The target was the cobalamin biosynthesis precorrin-8X methylmutase CobH/CbiC domain-containing protein from bacteria.

Target sequence, possibly a single domain: MTGNGLSKLPVTGSAIEELSHRIIDRRLDSEKLPPEKHAVYRRIIHSTADFSFIDSLRIHDNAIEAGIKALRQGAPIICDVYMVAAGITRTAKEKICCINDPQVINRAKEEGCTRAAAAVIHLADRIAGSIFVVGNAPTALWKLMEIIQNGCRAPALIVGLPVGFVGAHESKTALWKSGLCCITNESPRGGSPAAAAAVNALALLAKQNIQDVKNPVPGA

Starting nanobody binder, numbered sequentially along the chain: QVQLVESGGGSVQAGGSLRLSCAASGYTKNIIGMAWFRQAPGKGDERVAVIWRVGAYTNYADSVKGRFTISQDNAKNTVYLQMNSLKPEDTALYYCASISSSSPPLEFGNWGQGTQVTVSS

Here is the predicted structure of the unmutated complex.
Amino acid sequence: MTGNGLSKLPVTGSAIEELSHRIIDRRLDSEKLPPEKHAVYRRIIHSTADFSFIDSLRIHDNAIEAGIKALRQGAPIICDVYMVAAGITRTAKEKICCINDPQVINRAKEEGCTRAAAAVIHLADRIAGSIFVVGNAPTALWKLMEIIQNGCRAPALIVGLPVGFVGAHESKTALWKSGLCCITNESPRGGSPAAAAAVNALALLAKQNIQDVKNPVPGA
Amino acid sequence: QVQLVESGGGSVQAGGSLRLSCAASGYTKNIIGMAWFRQAPGKGDERVAVIWRVGAYTNYADSVKGRFTISQDNAKNTVYLQMNSLKPEDTALYYCASISSSSPPLEFGNWGQGTQVTVSS
């Protein structure tokens, strides 16, 4: 029996990740992305197994620099749901998710809105300079943009990758066109794995020399 | 809890214009977008135009692009549909809907009764 299929497969999580990155890098090579953008694309596609992000991702020119700076300075990472917070594994920096706080639950009832939207209102004084991460709830992204439009100072970076066919795609289009510093995608697709992967890519860039990150991409 | 009332429908010759209004009342503070839909006799619903409060972004059905314009007056909680160069194919019941941040999933959850538009050849 030849062990071609089984004996050649990676047997560790790190080895599987590296093989996945090589597959993804071959698809990304024709995009000619700057190395930092390439690293973000690769990690999102890896976490979702979804190459449609190649066409749909939108990264503002300053987004990666702003995210790296914010992480190095210890900015809070605000997450819409616990699954996003749990998925952010490449940094020990503070992750804030208040979706289940009693004050947020009560505010949602008083405001007549989702808990995700109420959490944004609750955290308004902590938004300036943060990395604000939306991986699930389009109502969080809509509320965030609303309060910024009404005078709340913006996060250092918005990672806006909620999922859904109604309101979520449109919230990401609105975010992209607003000129706010963001990583988003123009598609119904998204989700907590994509949002966490974006932050994890930034965290790795913040810890490492950019040449170290660039070396696995095509020249490996 | 949101009530939507359309007005401005009527009969018009092909090539003419009409302006529809949709006034929202009740608990409107959580509205994030409003849309015009239409239903022609014997056909399903078509989303004609949508406007989102943040950024005032608009989207249109291909069948009406360049002829119809959606707009809003947030002080009056009202959206408008300016319909120019009307065609017999535009004959339909036009109704508005709103989408709110009230519960997941996001959907158009409040609907008006509609206003009839008839375009004669």

All structures and effects on binding were computed with a model rather than measured.

When Tyr57 to Arg and Ser101 to Arg were introduced into the binder together, predicted binding weakened sharply. In the parent sequence, Tyr57 in CDR2 lay against the target's Lys177, while Ser101 in CDR3 met target Thr139 and shared a backbone hydrogen bond with Thr114. The variant could not be placed reliably. Arginine near Lys177 may have caused charge repulsion, but the effects of the two substitutions could not be separated.

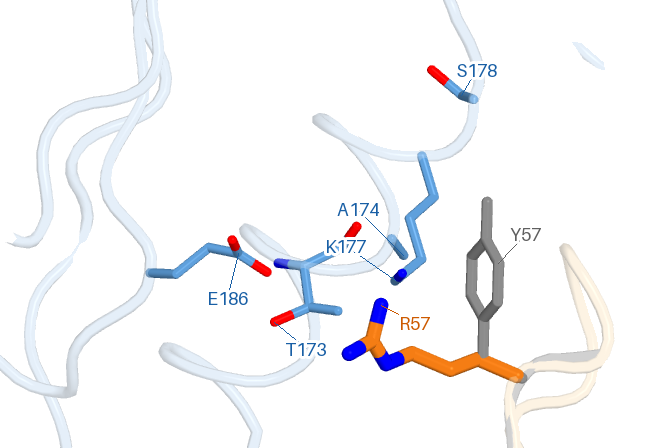
Tyr57 to Arg, overlaid on the parent's pose near target Lys177 and Glu186, with the old side chain gray, the new one orange and target residues blue. These views use one predicted model apiece and draw its polar contacts as dashes; the description keeps to bonds found in a majority of the models.

Incorporating Ile32 to Leu and Ser102 to His greatly reduced predicted affinity. The binder's Ile32, in CDR1, had rested on target Trp142, and its Ser102, in CDR3, had only grazed the target loop of Gly112, Cys113 and Thr114. No dependable binding mode emerged, and either substitution could have been responsible.

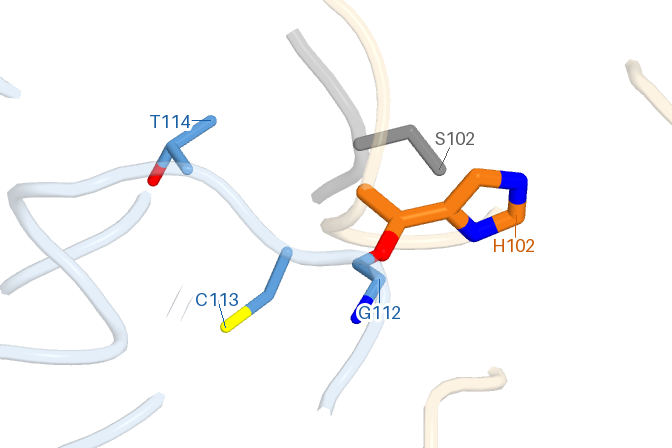
Ser102 to His beside target Gly112, Cys113 and Thr114.

With Tyr57 to Lys alone, the binder's modelled hold on the target loosened severely. A neutral ring beside target Lys177 became a positively charged chain, and the complex could no longer be modelled with confidence. Both basic residues tried here had now fared badly, consistent with repulsion from that lysine.

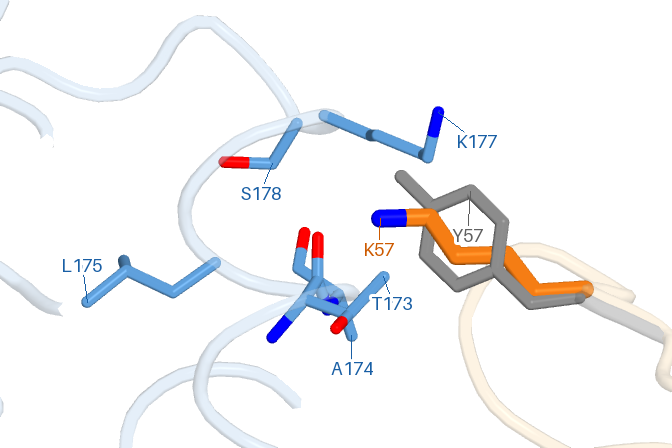
Tyr57 to Lys, overlaid on the parent's pose near target Ala174, Lys177 and Ser178.

When Leu106 to Ile was introduced into CDR3, predicted binding became much weaker. The leucine had nestled against target Pro138, Thr139 and Gly167, whereas the variant's position was uncertain. Isoleucine is just as hydrophobic but branches closer to the backbone, so this patch may have been sensitive to shape.

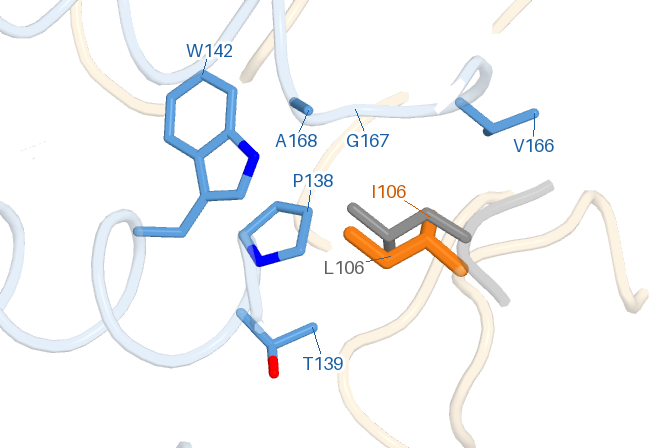
Leu106 to Ile near target Pro138, Thr139 and Gly167.

Incorporating Trp52 to His in CDR2 cut predicted affinity steeply. The tryptophan had lain against target Trp142 and Glu170, and without it no credible pose was found. Histidine's smaller, more polar ring probably could not cover the same surface.

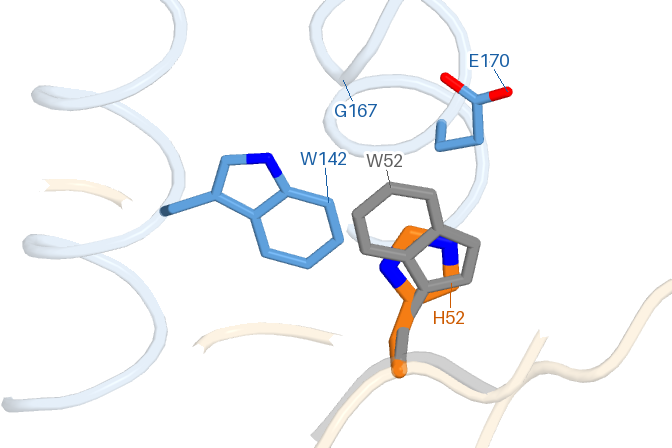
Trp52 to His, overlaid on the parent's pose near target Trp142, Gly167 and Glu170.

With Ser102 to His on its own, the predicted hold loosened greatly. Despite the serine's slight contact with target Gly112, Cys113 and Thr114, replacing it left the binder without a reliable placement. This substitution was therefore enough to account for the earlier paired result, leaving the effect of Ile32 to Leu unknown.

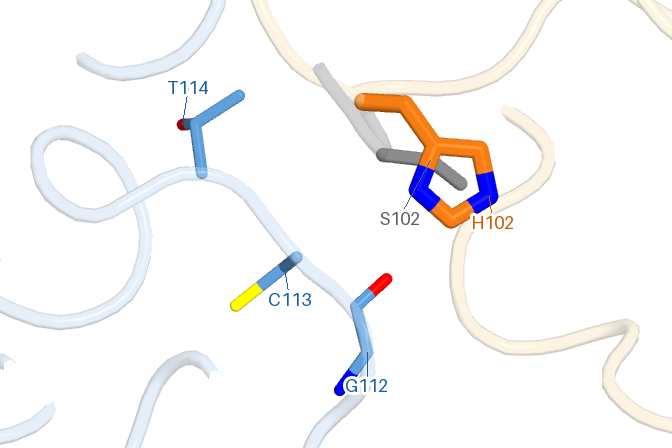
Ser102 to His next to the target loop from Gly112 to Thr114.

When Ser102 to Gly was introduced, computed binding weakened markedly, and the pose was again unresolved. Crowding of the target's Gly112 to Thr114 loop could not explain a loss with both a larger and a smaller residue. The serine may instead have helped to shape CDR3, though its contacts did not establish this.

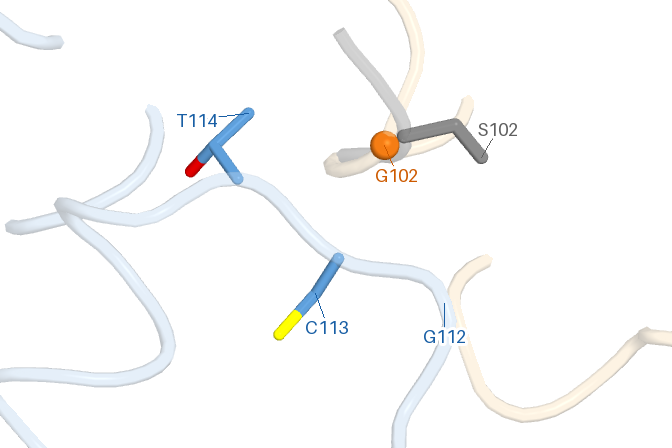
Ser102 to Gly beside target Gly112, Cys113 and Thr114.

Incorporating Leu106 to Gly reduced predicted affinity. It removed the side chain that had covered target Pro138, Thr139 and Gly167, and no trustworthy pose remained. Together with the isoleucine variant, this suggested a need for leucine's particular fit, although the contacts did not explain why glycine cost less.

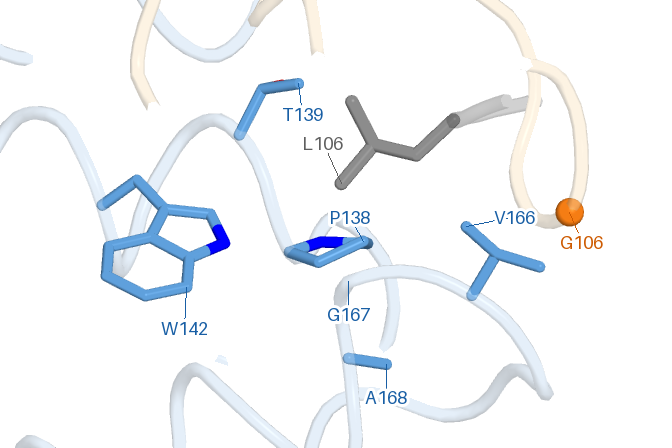
Leu106 to Gly, overlaid on the parent's pose near target Pro138, Thr139 and Gly167.

With Tyr57 to Asn, the modelled hold tightened. The binder's side chain gave up contact with target Lys177 and settled against Ala174 on the same helix. Like tyrosine, and unlike arginine or lysine, asparagine is uncharged, which may explain why it was tolerated, though the reason for the gain was less clear. This variant became the parent sequence.

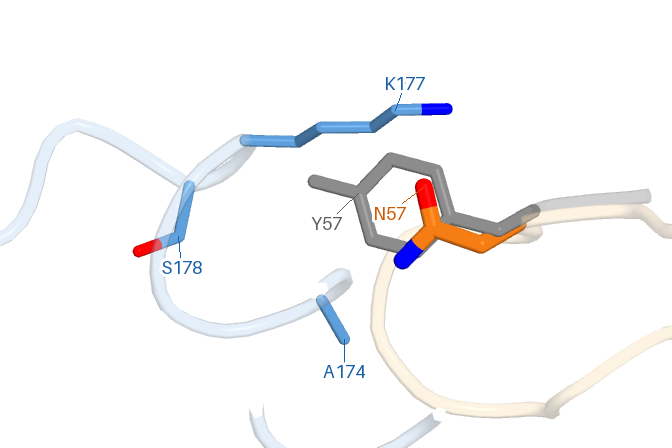
Tyr57 to Asn near target Ala174, Lys177 and Ser178.

When Trp52 to Tyr was introduced into this new parent, predicted binding fell a long way. Here the tryptophan had spanned target Trp142, Gly167 and Glu170, while the tyrosine variant found no convincing position. As with histidine, a single aromatic ring seemed insufficient to replace the broad indole.

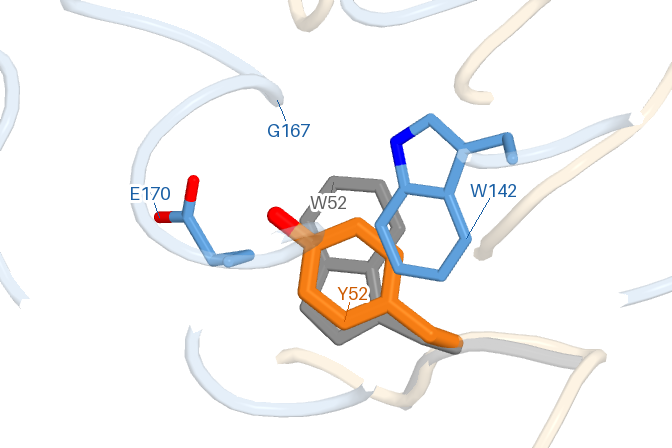
Trp52 to Tyr, overlaid on the parent's pose near target Trp142, Gly167 and Glu170.

Incorporating Ser102 to Gly, this time alongside Asn57, greatly lowered expected affinity. The serine still only brushed target Gly112, Cys113 and Thr114, yet its removal again left the complex poorly defined. The preference for serine thus held in both backgrounds.

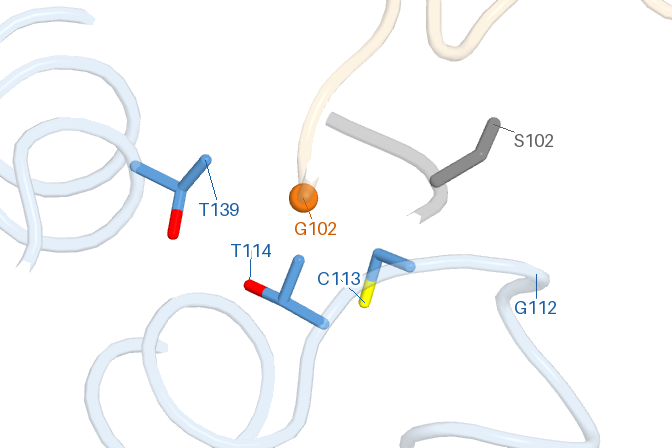
Ser102 to Gly, overlaid on the parent's pose near target Gly112, Cys113, Thr114 and Thr139.

With Ile99 to Ser in CDR3, the predicted hold loosened drastically. The isoleucine had made only marginal contact with target Val166, too little to explain why the variant could not be positioned with confidence. Its hydrophobic bulk may have supported the binder's own loop.

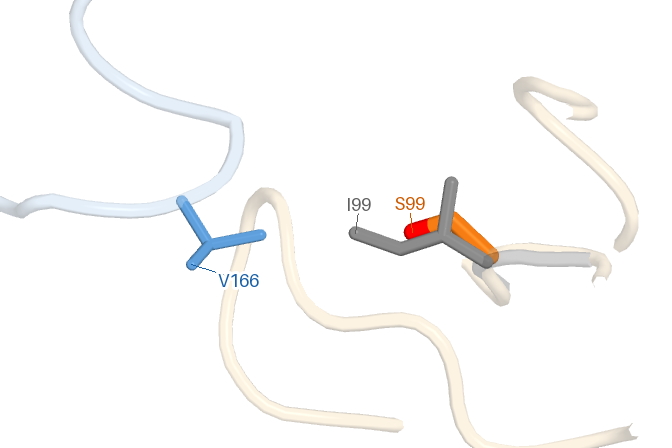
Ile99 to Ser, overlaid on the parent's pose near target Val166.

When Ser101 to Tyr was introduced, predicted binding improved greatly. The binder kept its backbone hydrogen bond with target Thr114 and its contact with Thr139, and the ring now also reached Cys113, Ala117, Trp142, Lys143 and Glu146. The tyrosine formed hydrogen bonds to Glu146 and to the backbone of Trp142 and Lys143. Elsewhere, the binder's framework Arg47 gained a salt bridge with target Glu170. A large ring with a polar tip appeared to fill space that serine had left empty while finding partners for its hydroxyl. This variant was carried forward, with both Asn57 and Tyr101.

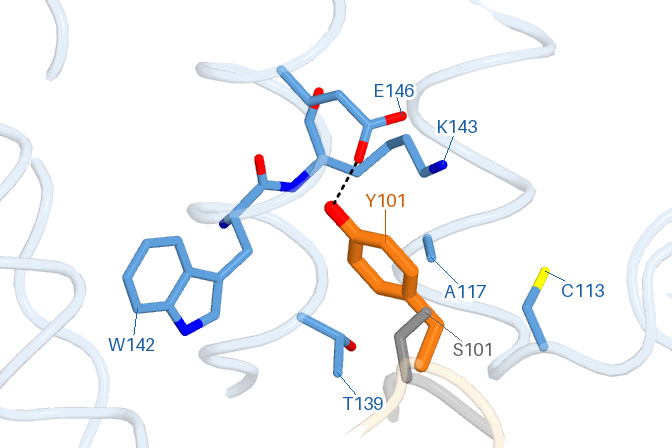
Ser101 to Tyr among target Cys113, Ala117, Thr139, Trp142, Lys143 and Glu146.

Incorporating Lys29 to Arg and Ser102 to Ile reduced predicted affinity. The binder's Lys29, in CDR1, had formed a salt bridge with target Glu111, whereas the arginine merely skimmed target Lys143. At binder position 102, faint contact with target Gly112 and Cys113 dwindled to Gly112 alone. The salt bridge from binder Arg47 to target Glu170 also disappeared. The lost charge pairs offered a plausible cause, but position 102 had already been sensitive, so neither substitution could be singled out.

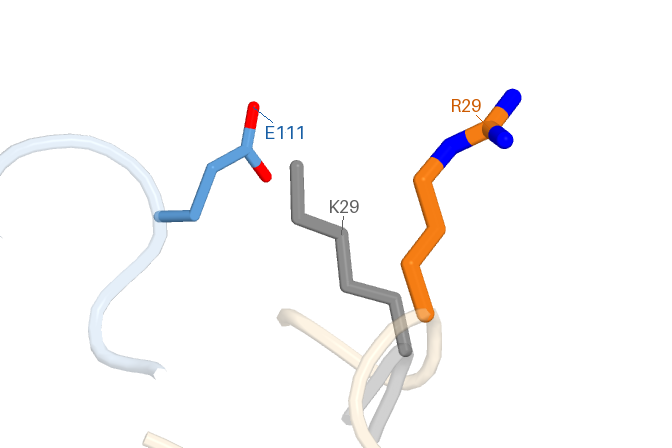
Lys29 to Arg near target Glu111.

With Asn57 to Tyr and Pro105 to Asn, the modelled hold tightened, and both substitutions were kept. The restored tyrosine retained the asparagine's contact with target Ala174, added Lys177 and hydrogen bonded to the backbone of Ser178. Binder position 105, in CDR3, made no lasting target contact as either residue, but its neighbor Pro104 came to rest against target Thr114, while binder Tyr101 lost touch with Ala117. Removing a proline may have let the loop adjust. Because the substitutions came together, and asparagine had earlier outperformed tyrosine at position 57, neither could be credited alone.

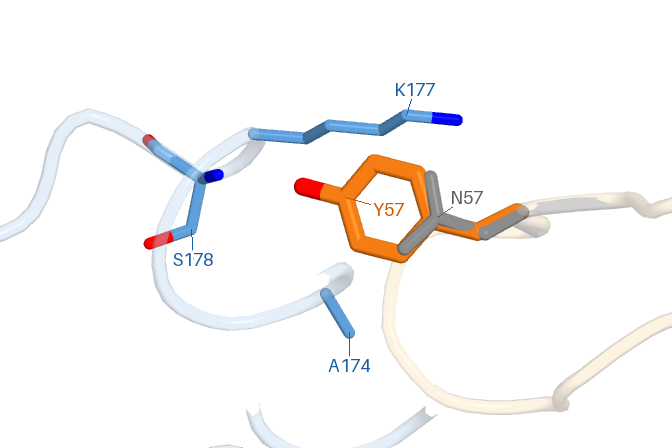
Asn57 to Tyr near target Ala174, Lys177 and Ser178.

This last variant was the best overall, with a confidently modelled interface and far better predicted binding than the starting nanobody. It differed from the start only by Ser101 to Tyr and Pro105 to Asn.

Final binder sequence: QVQLVESGGGSVQAGGSLRLSCAASGYTKNIIGMAWFRQAPGKGDERVAVIWRVGAYTNYADSVKGRFTISQDNAKNTVYLQMNSLKPEDTALYYCASISYSSPNLEFGNWGQGTQVTVSS

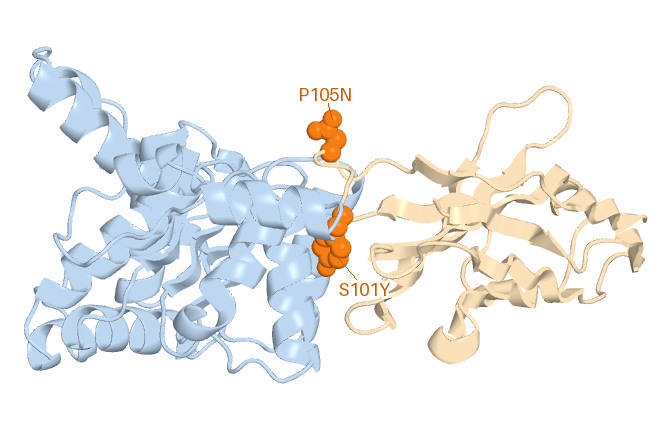
The whole final complex, with the target pale blue, the binder pale orange and the side chains that differ from the start as orange spheres.

The predictions favored a binder built around the target's helical Trp142, which was surrounded by binder Ile32, Trp52, Val54, Tyr101 and Leu106. The clearest gain came from tyrosine at binder position 101, with its ring between the target's Cys113 loop and the Trp142 helix, and a hydrogen bond to Glu146. Position 52 favored tryptophan over smaller rings, and position 106 favored leucine against target Pro138, Thr139 and Gly167. Position 57 accepted uncharged tyrosine or asparagine near target Ala174 and Lys177, with tyrosine paired with Asn105 in the best design. That design also had salt bridges from binder Lys29 to target Glu111 and from binder Arg47 to target Glu170, though neither was tested in isolation. The predictions argued against a positive charge at binder position 57, against even conservative changes at 52 and 106, and against treating Ile99 or Ser102 as free positions simply because they made so little contact with the target.